Designing an antibody Fv against Vibrio maltodextrin glucosidase

Target, maltodextrin glucosidase from Vibrio (possibly a single domain): MPFLFHPQSEDGLSFDGTHLTVTLHIEPIQDISKVVLRHEPDNEQFFVEMSQLEDKGRLQTWQARFPINQDRDVTHYVFKVQTTTAQYWLDARGVTNRIPPKEYHFKFNAEHRPADWVQSQVFYQSS

Starting Fv, numbered sequentially along each chain: VH: EVQLVESGGSVVQPGRALRLSCAASGITFSDYGMYWVRQAPGKGLEWLGYIKKKSGKAYYADSVKGRFTISRDNSKNTLYLQMNSLRIEDTAVYYCAKRAEYDGDVLYGMDVWGQGTTVTVSS VL: QSVLTQPRSVSGSPGQSVTISCTGTSSFTLKYELISWYQQHPGKAPKFMIYDSDSRASGVPDRFSGSKSGNTASLIISGLQAEDEADYYCSSFPRPYVLVFGGGTQLTVL

Co-folded model of the target and the binder:
Amino acid sequence: MPFLFHPQSEDGLSFDGTHLTVTLHIEPIQDISKVVLRHEPDNEQFFVEMSQLEDKGRLQTWQARFPINQDRDVTHYVFKVQTTTAQYWLDARGVTNRIPPKEYHFKFNAEHRPADWVQSQVFYQSS
Amino acid sequence: EVQLVESGGSVVQPGRALRLSCAASGITFSDYGMYWVRQAPGKGLEWLGYIKKKSGKAYYADSVKGRFTISRDNSKNTLYLQMNSLRIEDTAVYYCAKRAEYDGDVLYGMDVWGQGTTVTVSS
Amino acid sequence: QSVLTQPRSVSGSPGQSVTISCTGTSSFTLKYELISWYQQHPGKAPKFMIYDSDSRASGVPDRFSGSKSGNTASLIISGLQAEDEADYYCSSFPRPYVLVFGGGTQLTVL
Repeated sequence: MPFLFHPQSEDGLSFDGTHLTVTLHIEPIQDISKVVLRHEPDNEQFFVEMSQLEDKGRLQTWQARFPINQDRDVTHYVFKVQTTTAQYWLDARGVTNRIPPKEYHFKFNAEHRPADWVQSQVFYQSS
Repeated sequence: EVQLVESGGSVVQPGRALRLSCAASGITFSDYGMYWVRQAPGKGLEWLGYIKKKSGKAYYADSVKGRFTISRDNSKNTLYLQMNSLRIEDTAVYYCAKRAEYDGDVLYGMDVWGQGTTVTVSS
Repeated sequence: QSVLTQPRSVSGSPGQSVTISCTGTSSFTLKYELISWYQQHPGKAPKFMIYDSDSRASGVPDRFSGSKSGNTASLIISGLQAEDEADYYCSSFPRPYVLVFGGGTQLTVL
């Protein structure tokens, strides 16, 4: 299994109010044909092609940016790395060669971020 | 063999309503999201909406939001488009299409299309 | 206007190659998008040709291929045949569950 890593801190996950930007670090694999992010704003899947950033470290850095649903749904997402001979998935448990069940997807909630949640909580508590 | 067959297209006056049907065969209909797409005479393809699989929520193009309603009856393998307050610019061939899936992966595409049903709105 | 721009028409001779482009905007770049391509003959429903920018749909001849670089996706038809004369549409998802088609390209085989 190759090493795949998604930082869920600000180094690997950022949101600008309409779009989520995510980062995936991959050990150098020579036969990568495509790297995609699969996201599920509900119970339906969407794919986003990831783009490799200029690599200045021991790991390749891949990034995707995509719009998310802002109607209070939790965004679920996983990563797929396709090689010429195999495919690998990354979910919250780690790397697998099977399509990840939704229970183990990474999760993002635009309305429940630490800073925004605190501000929104004060506003809504007055009602 | 997967087949989609639209029906219900006719000539109607502006302001009237019309319901289109799309009968699916050769698949477990409830397992797939479905699309409505139209094409005005001499024009390109226009996406109208999408309905999610199972008991699915529907999503609409801004041009028809509030006037058109997409629904499905999974027990009858049938997709519906309810069109209210029809306008002359709604004149088109209306297609239904199935969202593509491969080996559990949902694809960005419509792999099976009906042959279309024609709606003409004229006074 | 669509956020996906295609040339209105392209032409080629039998046996040659043609490329049909699909370009995003500055606010909707195709860099992160997966693009689909459809073929439509007159009076017929569209046919699914390319998905995921570069993968052929089932039953599509290998003379059809797709690619994407930066803000431009391309449908490439090699070994052009008379039956390839049709309209071609690209599509993508600018938001979840919202689909857009390009304006279409009429291919003429001379």

All structures and binding effects here were computed and would need confirmation by experiment.

1. Carrying light K31Y/E33P/L34I, the predicted complex appeared far less stable than that of the starting design, which remained the running best. In CDR-L1, light Lys31 had rested against target Ser51, light Glu33 had grazed target Glu49, and light Leu34 had lain against target Phe47 and Glu49. The mutant could not be placed reliably, so its contacts were unknown. Proline restricts the backbone and may have distorted the loop, but no change was tested alone.

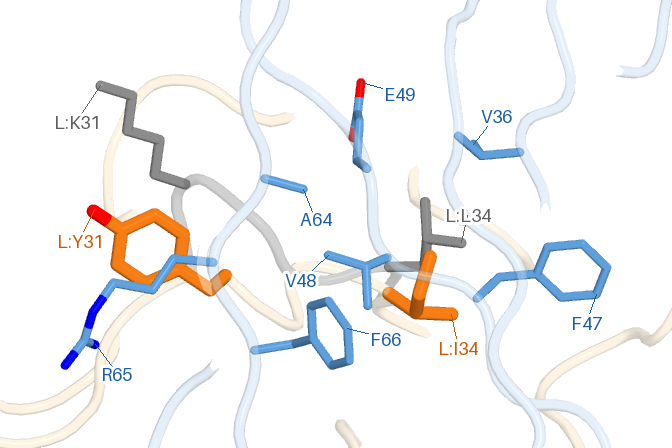
Light K31Y/L34I overlaid on the earlier pose near target Phe47, Glu49 and Arg65, with old side chains gray, new ones orange and target residues blue. These views use one predicted model apiece and draw its polar contacts as dashes; the discussion ignores those that don't recur across predictions.

2. With light Y97W, the modelled association with the target seemed to improve, and this mutant became the running best. Light Tyr97 in CDR-L3 had contacted target Pro41, Glu44 and Phe46 and hydrogen-bonded to target Asp42. Tryptophan kept the packing, extended it to target Gln45 and bonded to the backbone of target Pro41 instead. Nearby, heavy Lys52 switched its salt bridge from target Asp42 to Glu44. The broader indole ring probably covered this loop and strand better while still supplying a hydrogen-bond donor.

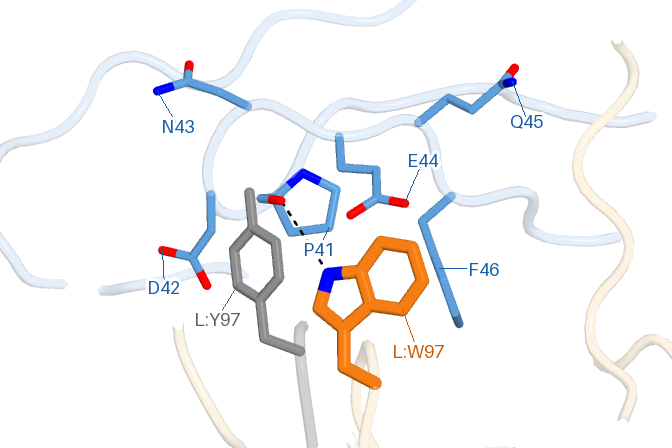
Light Y97W beside target Pro41, Asp42, Glu44, Gln45 and Phe46.

3. Following heavy V106T and light K31Q/D52Q, the binder was predicted to bind about as strongly as before, and the changes were dropped. Heavy Thr106 in CDR-H3 kept valine's contact with target Gln45 and added a hydrogen bond, as light Gln31 did at target Ser51. In CDR-L2, light Gln52 retained the backbone hydrogen bond to target Lys34 and leaned against that residue. New hydrogen bonds may bring little when they merely replace bonds to water, although gains and losses could also have cancelled.

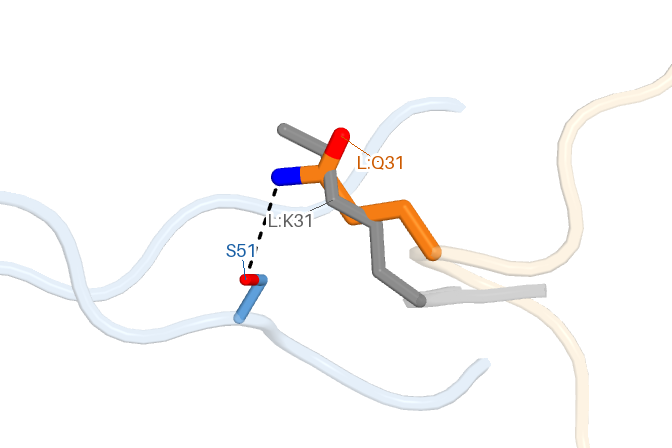
Light K31Q beside target Ser51.

4. With heavy Y50F and light E33Y/D52Q, computed binding came out about equal to the running best, which was kept. Heavy residue 50 in CDR-H2 only brushed target Glu44, with or without its hydroxyl. Light Tyr33 skimmed target Pro67 as well as Glu49, and light Gln52 again preserved the backbone bond to target Lys34. Small gains and losses elsewhere seemingly balanced out.

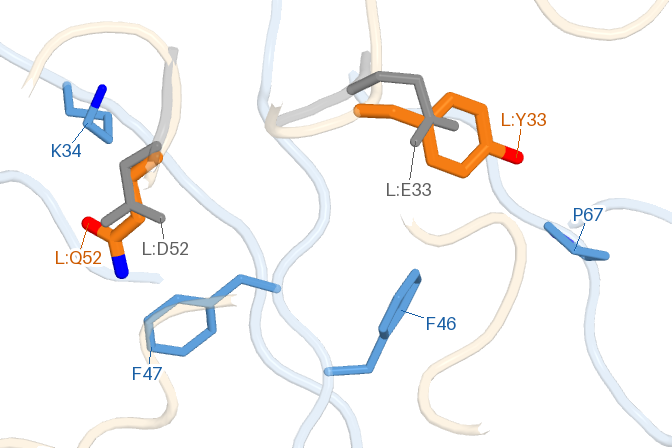
Light E33Y/D52Q with target Lys34, Phe46, Phe47 and Pro67.

5. Carrying light P96M, the modelled complex appeared less stable than the running best, so proline stayed. Light Pro96 in CDR-L3 had sat against target Pro41 and Phe46. Methionine kept these contacts and reached target Asn69, but light Trp97 lost its bond to the target Pro41 backbone, and light Tyr32 its bond to target Gln63. Proline's rigidity probably helped position the neighbouring tryptophan, which mattered more than extra reach.

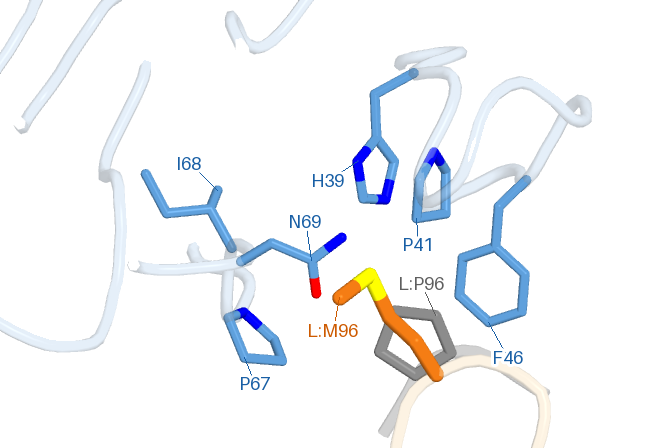
Light P96M among target Pro41, Phe46, Pro67 and Asn69.

6. With heavy R99K and light L34G/S53D, the predicted association seemed to deteriorate sharply, and the mutant was discarded. No dependable binding arrangement emerged. Heavy Arg99 in CDR-H3 had formed a salt bridge with target Glu44, which the shorter lysine might not reproduce. Glycine removed the light Leu34 side chain that met target Phe47 and Glu49, and light Asp53 put a negative charge where serine had grazed target Glu49. Any of these could have contributed.

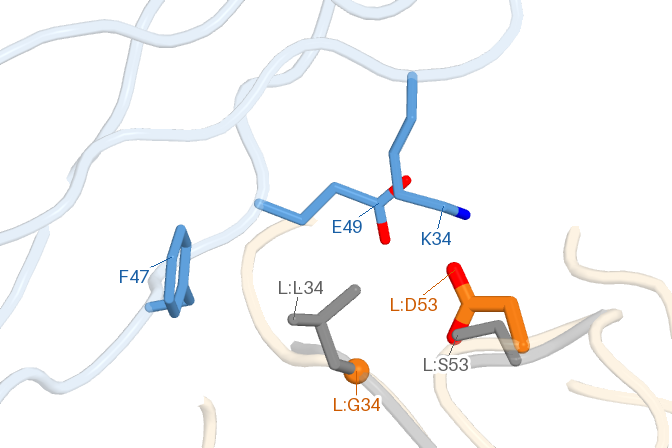
Light L34G/S53D overlaid on the earlier pose near target Lys34, Phe47 and Glu49.

7. Following heavy G33S, the binder was predicted to bind the target far more strongly, making this the new running best. Heavy Gly33 in CDR-H1 had made no lasting contact, whereas serine hydrogen-bonded to target Glu44. Around it, heavy Tyr50 settled against target Glu44, heavy Lys52 moved its salt bridge back to target Asp42, and heavy Arg99 bonded to the backbone of target Gln45. A small hydroxyl group apparently satisfied the carboxylate without crowding it and helped organize the surrounding contacts.

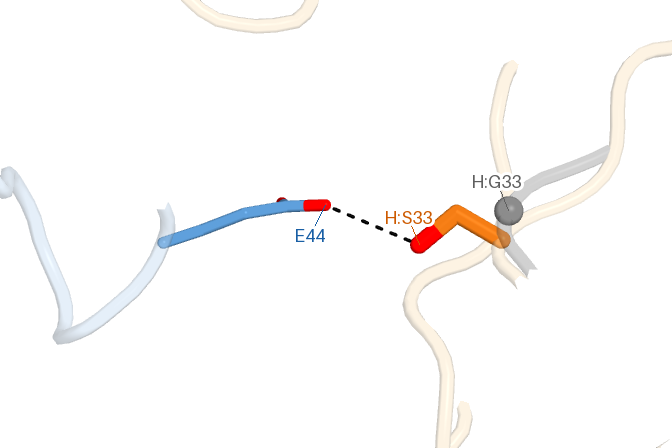
Heavy G33S beside target Glu44.

8. With light D52Q alone, computed binding came out weaker than for the running best, so aspartate stayed. The backbone bond to target Lys34 survived, but heavy Arg99 lost its bond to target Gln45, and light Trp97 its bond to target Glu44. Removing a negative charge near a lysine may have cost some attraction. In mutants 3 and 4, the accompanying changes or the earlier background could have masked that cost.

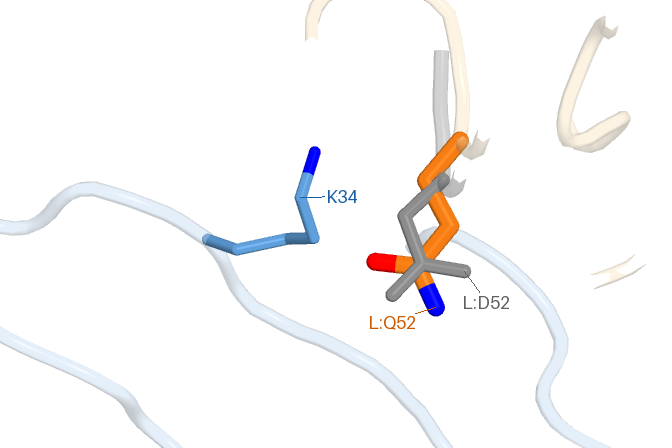
Light D52Q beside target Lys34.

9. Carrying heavy L107D, the predicted complex appeared less stable than the running best, and the change was rejected. Neither residue at this CDR-H3 position made steady contact with the target. Even so, heavy Lys52 lost its salt bridge to target Asp42, heavy Tyr50 eased away from target Glu44, and light Trp97 rearranged its contacts. The effect was presumably indirect, through loop shape or added negative charge near an acidic surface.

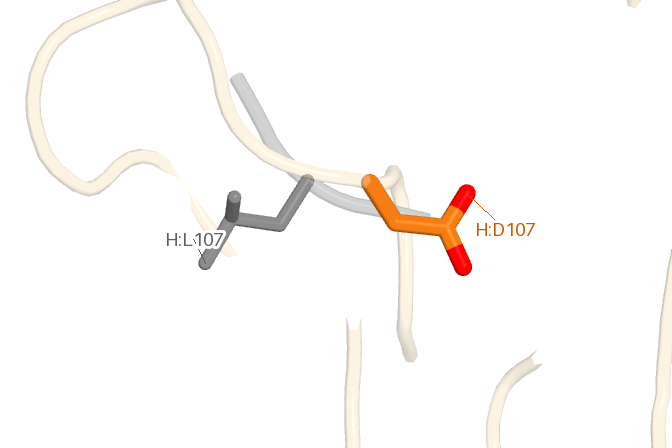
Heavy L107D, with no target residue close enough to be drawn.

10. With heavy E101R/V106D and light W97Y, the modelled association seemed to deteriorate, leaving the running best in place. Heavy residue 101 stayed clear of the target. Heavy Asp106 kept valine's contact with target Gln45 and added a backbone hydrogen bond, but brought its charge close to target Glu44. Light Tyr97 still met target Pro41 and Phe46 but lacked tryptophan's hydrogen bond to target Glu44. Repulsion and the smaller ring were both plausible causes, the latter in keeping with mutant 2.

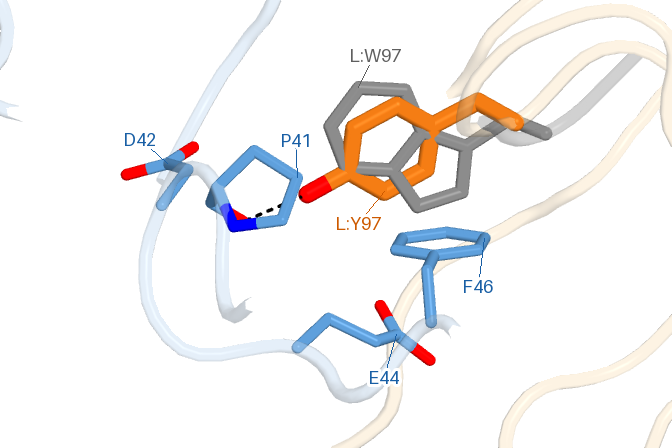
Light W97Y with target Pro41, Asp42, Glu44 and Phe46.

11. Following heavy K52Q/K57G and light D52L, the binder was expected to bind more weakly, and none of the changes was kept. Heavy Gln52 held lysine's bond to the target Asp42 backbone and its contact with target Glu44, but could not form the salt bridge. Heavy Gly57 gave up a faint contact with target Asp42, and light Leu52 lost the backbone bond to target Lys34. Removing charges that complemented the target was a likely explanation, though each change's share was unknown.

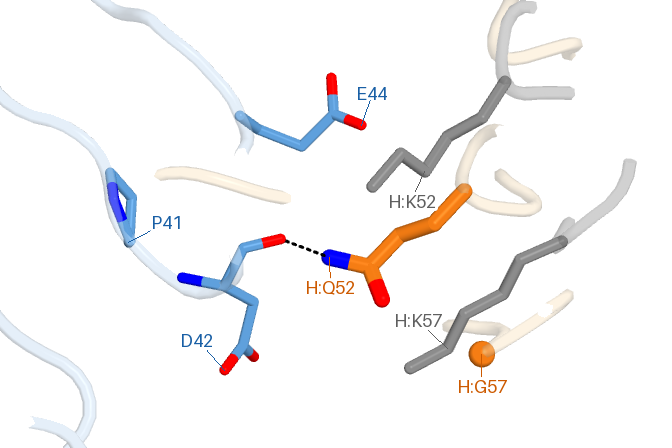
Heavy K52Q/K57G near target Pro41, Asp42 and Glu44.

12. With light E33H/L34F/S53N, predicted binding came out stronger than for the running best, which this mutant replaced. Light His33 still only grazed target Glu49, but removed a negative charge beside it. Light Phe34 kept leucine's contact with target Glu49 and exchanged target Phe47 for Lys34 and Val36. Light Asn53 turned a marginal contact with target Glu49 into a hydrogen bond. The binder shifted, so that light Asp52 formed a salt bridge with target Lys34 and light Tyr32 bonded to target Gln63, while heavy Ser33 lost its bond to target Glu44. A better fit to the target's strands apparently outweighed the heavy chain's losses, but the credit belonged to the set as a whole.

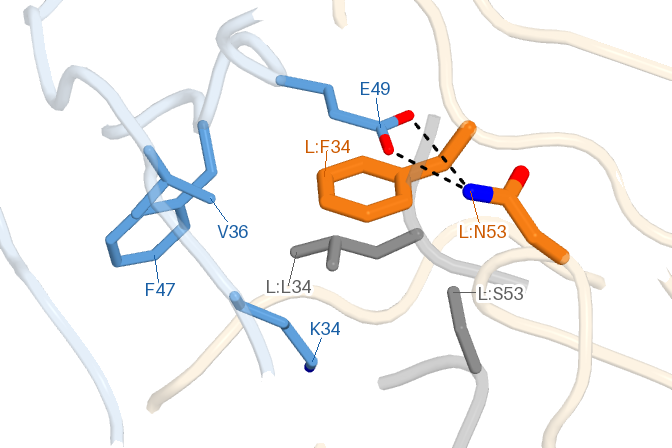
Light L34F/S53N with target Lys34, Val36, Phe47 and Glu49.

13. Carrying heavy D103S, the computed complex appeared less stable than the running best, so aspartate was retained. This CDR-H3 position had no persistent target contact before or after, yet the binder moved on the target. The contacts did not explain the result.

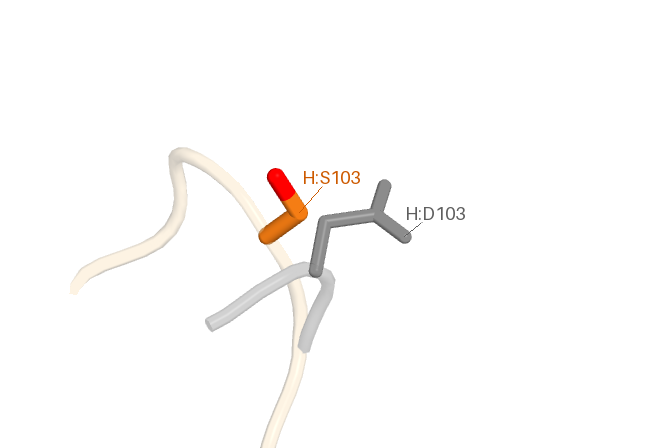
Heavy D103S, with no target residue near enough to be shown.

14. With heavy D105I, the predicted association seemed to deteriorate, and the running best stood. Heavy Asp105 in CDR-H3 had lain just within reach of target Lys80. Isoleucine made no steady contact, and the binder again shifted. A weak attraction between opposite charges may have been lost, or the hydrophobic side chain may have altered the loop.

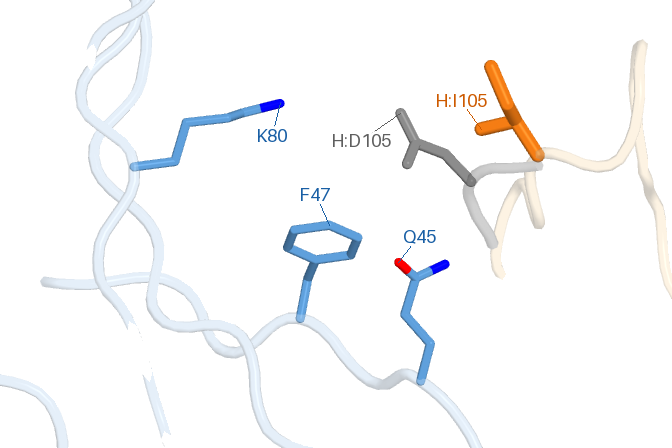
Heavy D105I near target Gln45, Phe47 and Lys80.

The best design overall was mutant 12, carrying heavy G33S and light E33H/L34F/S53N/Y97W. It had a confidently modelled interface and was predicted to bind far better than the starting Fv.

Final sequence: VH: EVQLVESGGSVVQPGRALRLSCAASGITFSDYSMYWVRQAPGKGLEWLGYIKKKSGKAYYADSVKGRFTISRDNSKNTLYLQMNSLRIEDTAVYYCAKRAEYDGDVLYGMDVWGQGTTVTVSS VL: QSVLTQPRSVSGSPGQSVTISCTGTSSFTLKYHFISWYQQHPGKAPKFMIYDNDSRASGVPDRFSGSKSGNTASLIISGLQAEDEADYYCSSFPRPWVLVFGGGTQLTVL

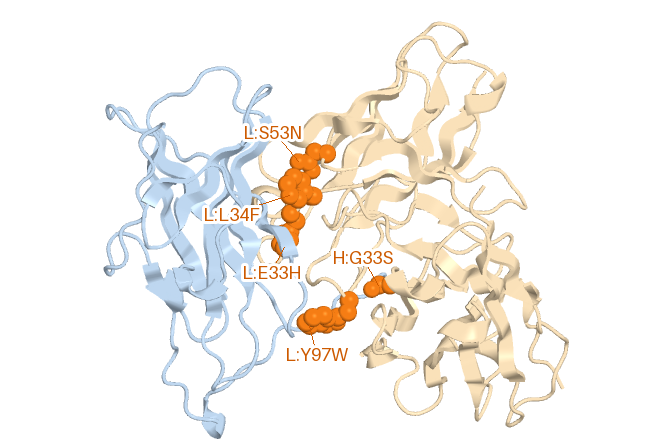
The whole final complex, with the target pale blue, the binder pale orange and side chains that differ from the start as orange spheres.

The predictions favored positive charges and hydrogen-bond donors around target Asp42 and Glu44, supplied by heavy Tyr50, Lys52, Lys57, Tyr59 and Arg99. Serine at heavy 33 gave the largest gain, although its direct bond did not persist in the final pose. Target Pro41, Phe46 and Phe47 were best served by rings: light Phe93, the rigid light Pro96, the broad light Trp97 and heavy Tyr108.

Along the target's strands, the favored design paired the backbone of light Tyr32 with target Glu49, whose side chain met light Asn53 and the framework's light Lys68. It also placed the aromatic light Phe34 against target Lys34 and Val36, and the acidic light Asp52 beside target Lys34.

The predictions argued against replacing light Pro96 with a flexible residue, neutralizing light Asp52, or assuming that heavy Asp103, Asp105 and Leu107 were free to vary because they made little contact. On the weaker evidence of combined changes, they also disfavored new acids near target Glu44 or Glu49, removal of the CDR-H2 lysines, and proline at light 33 or glycine at light 34.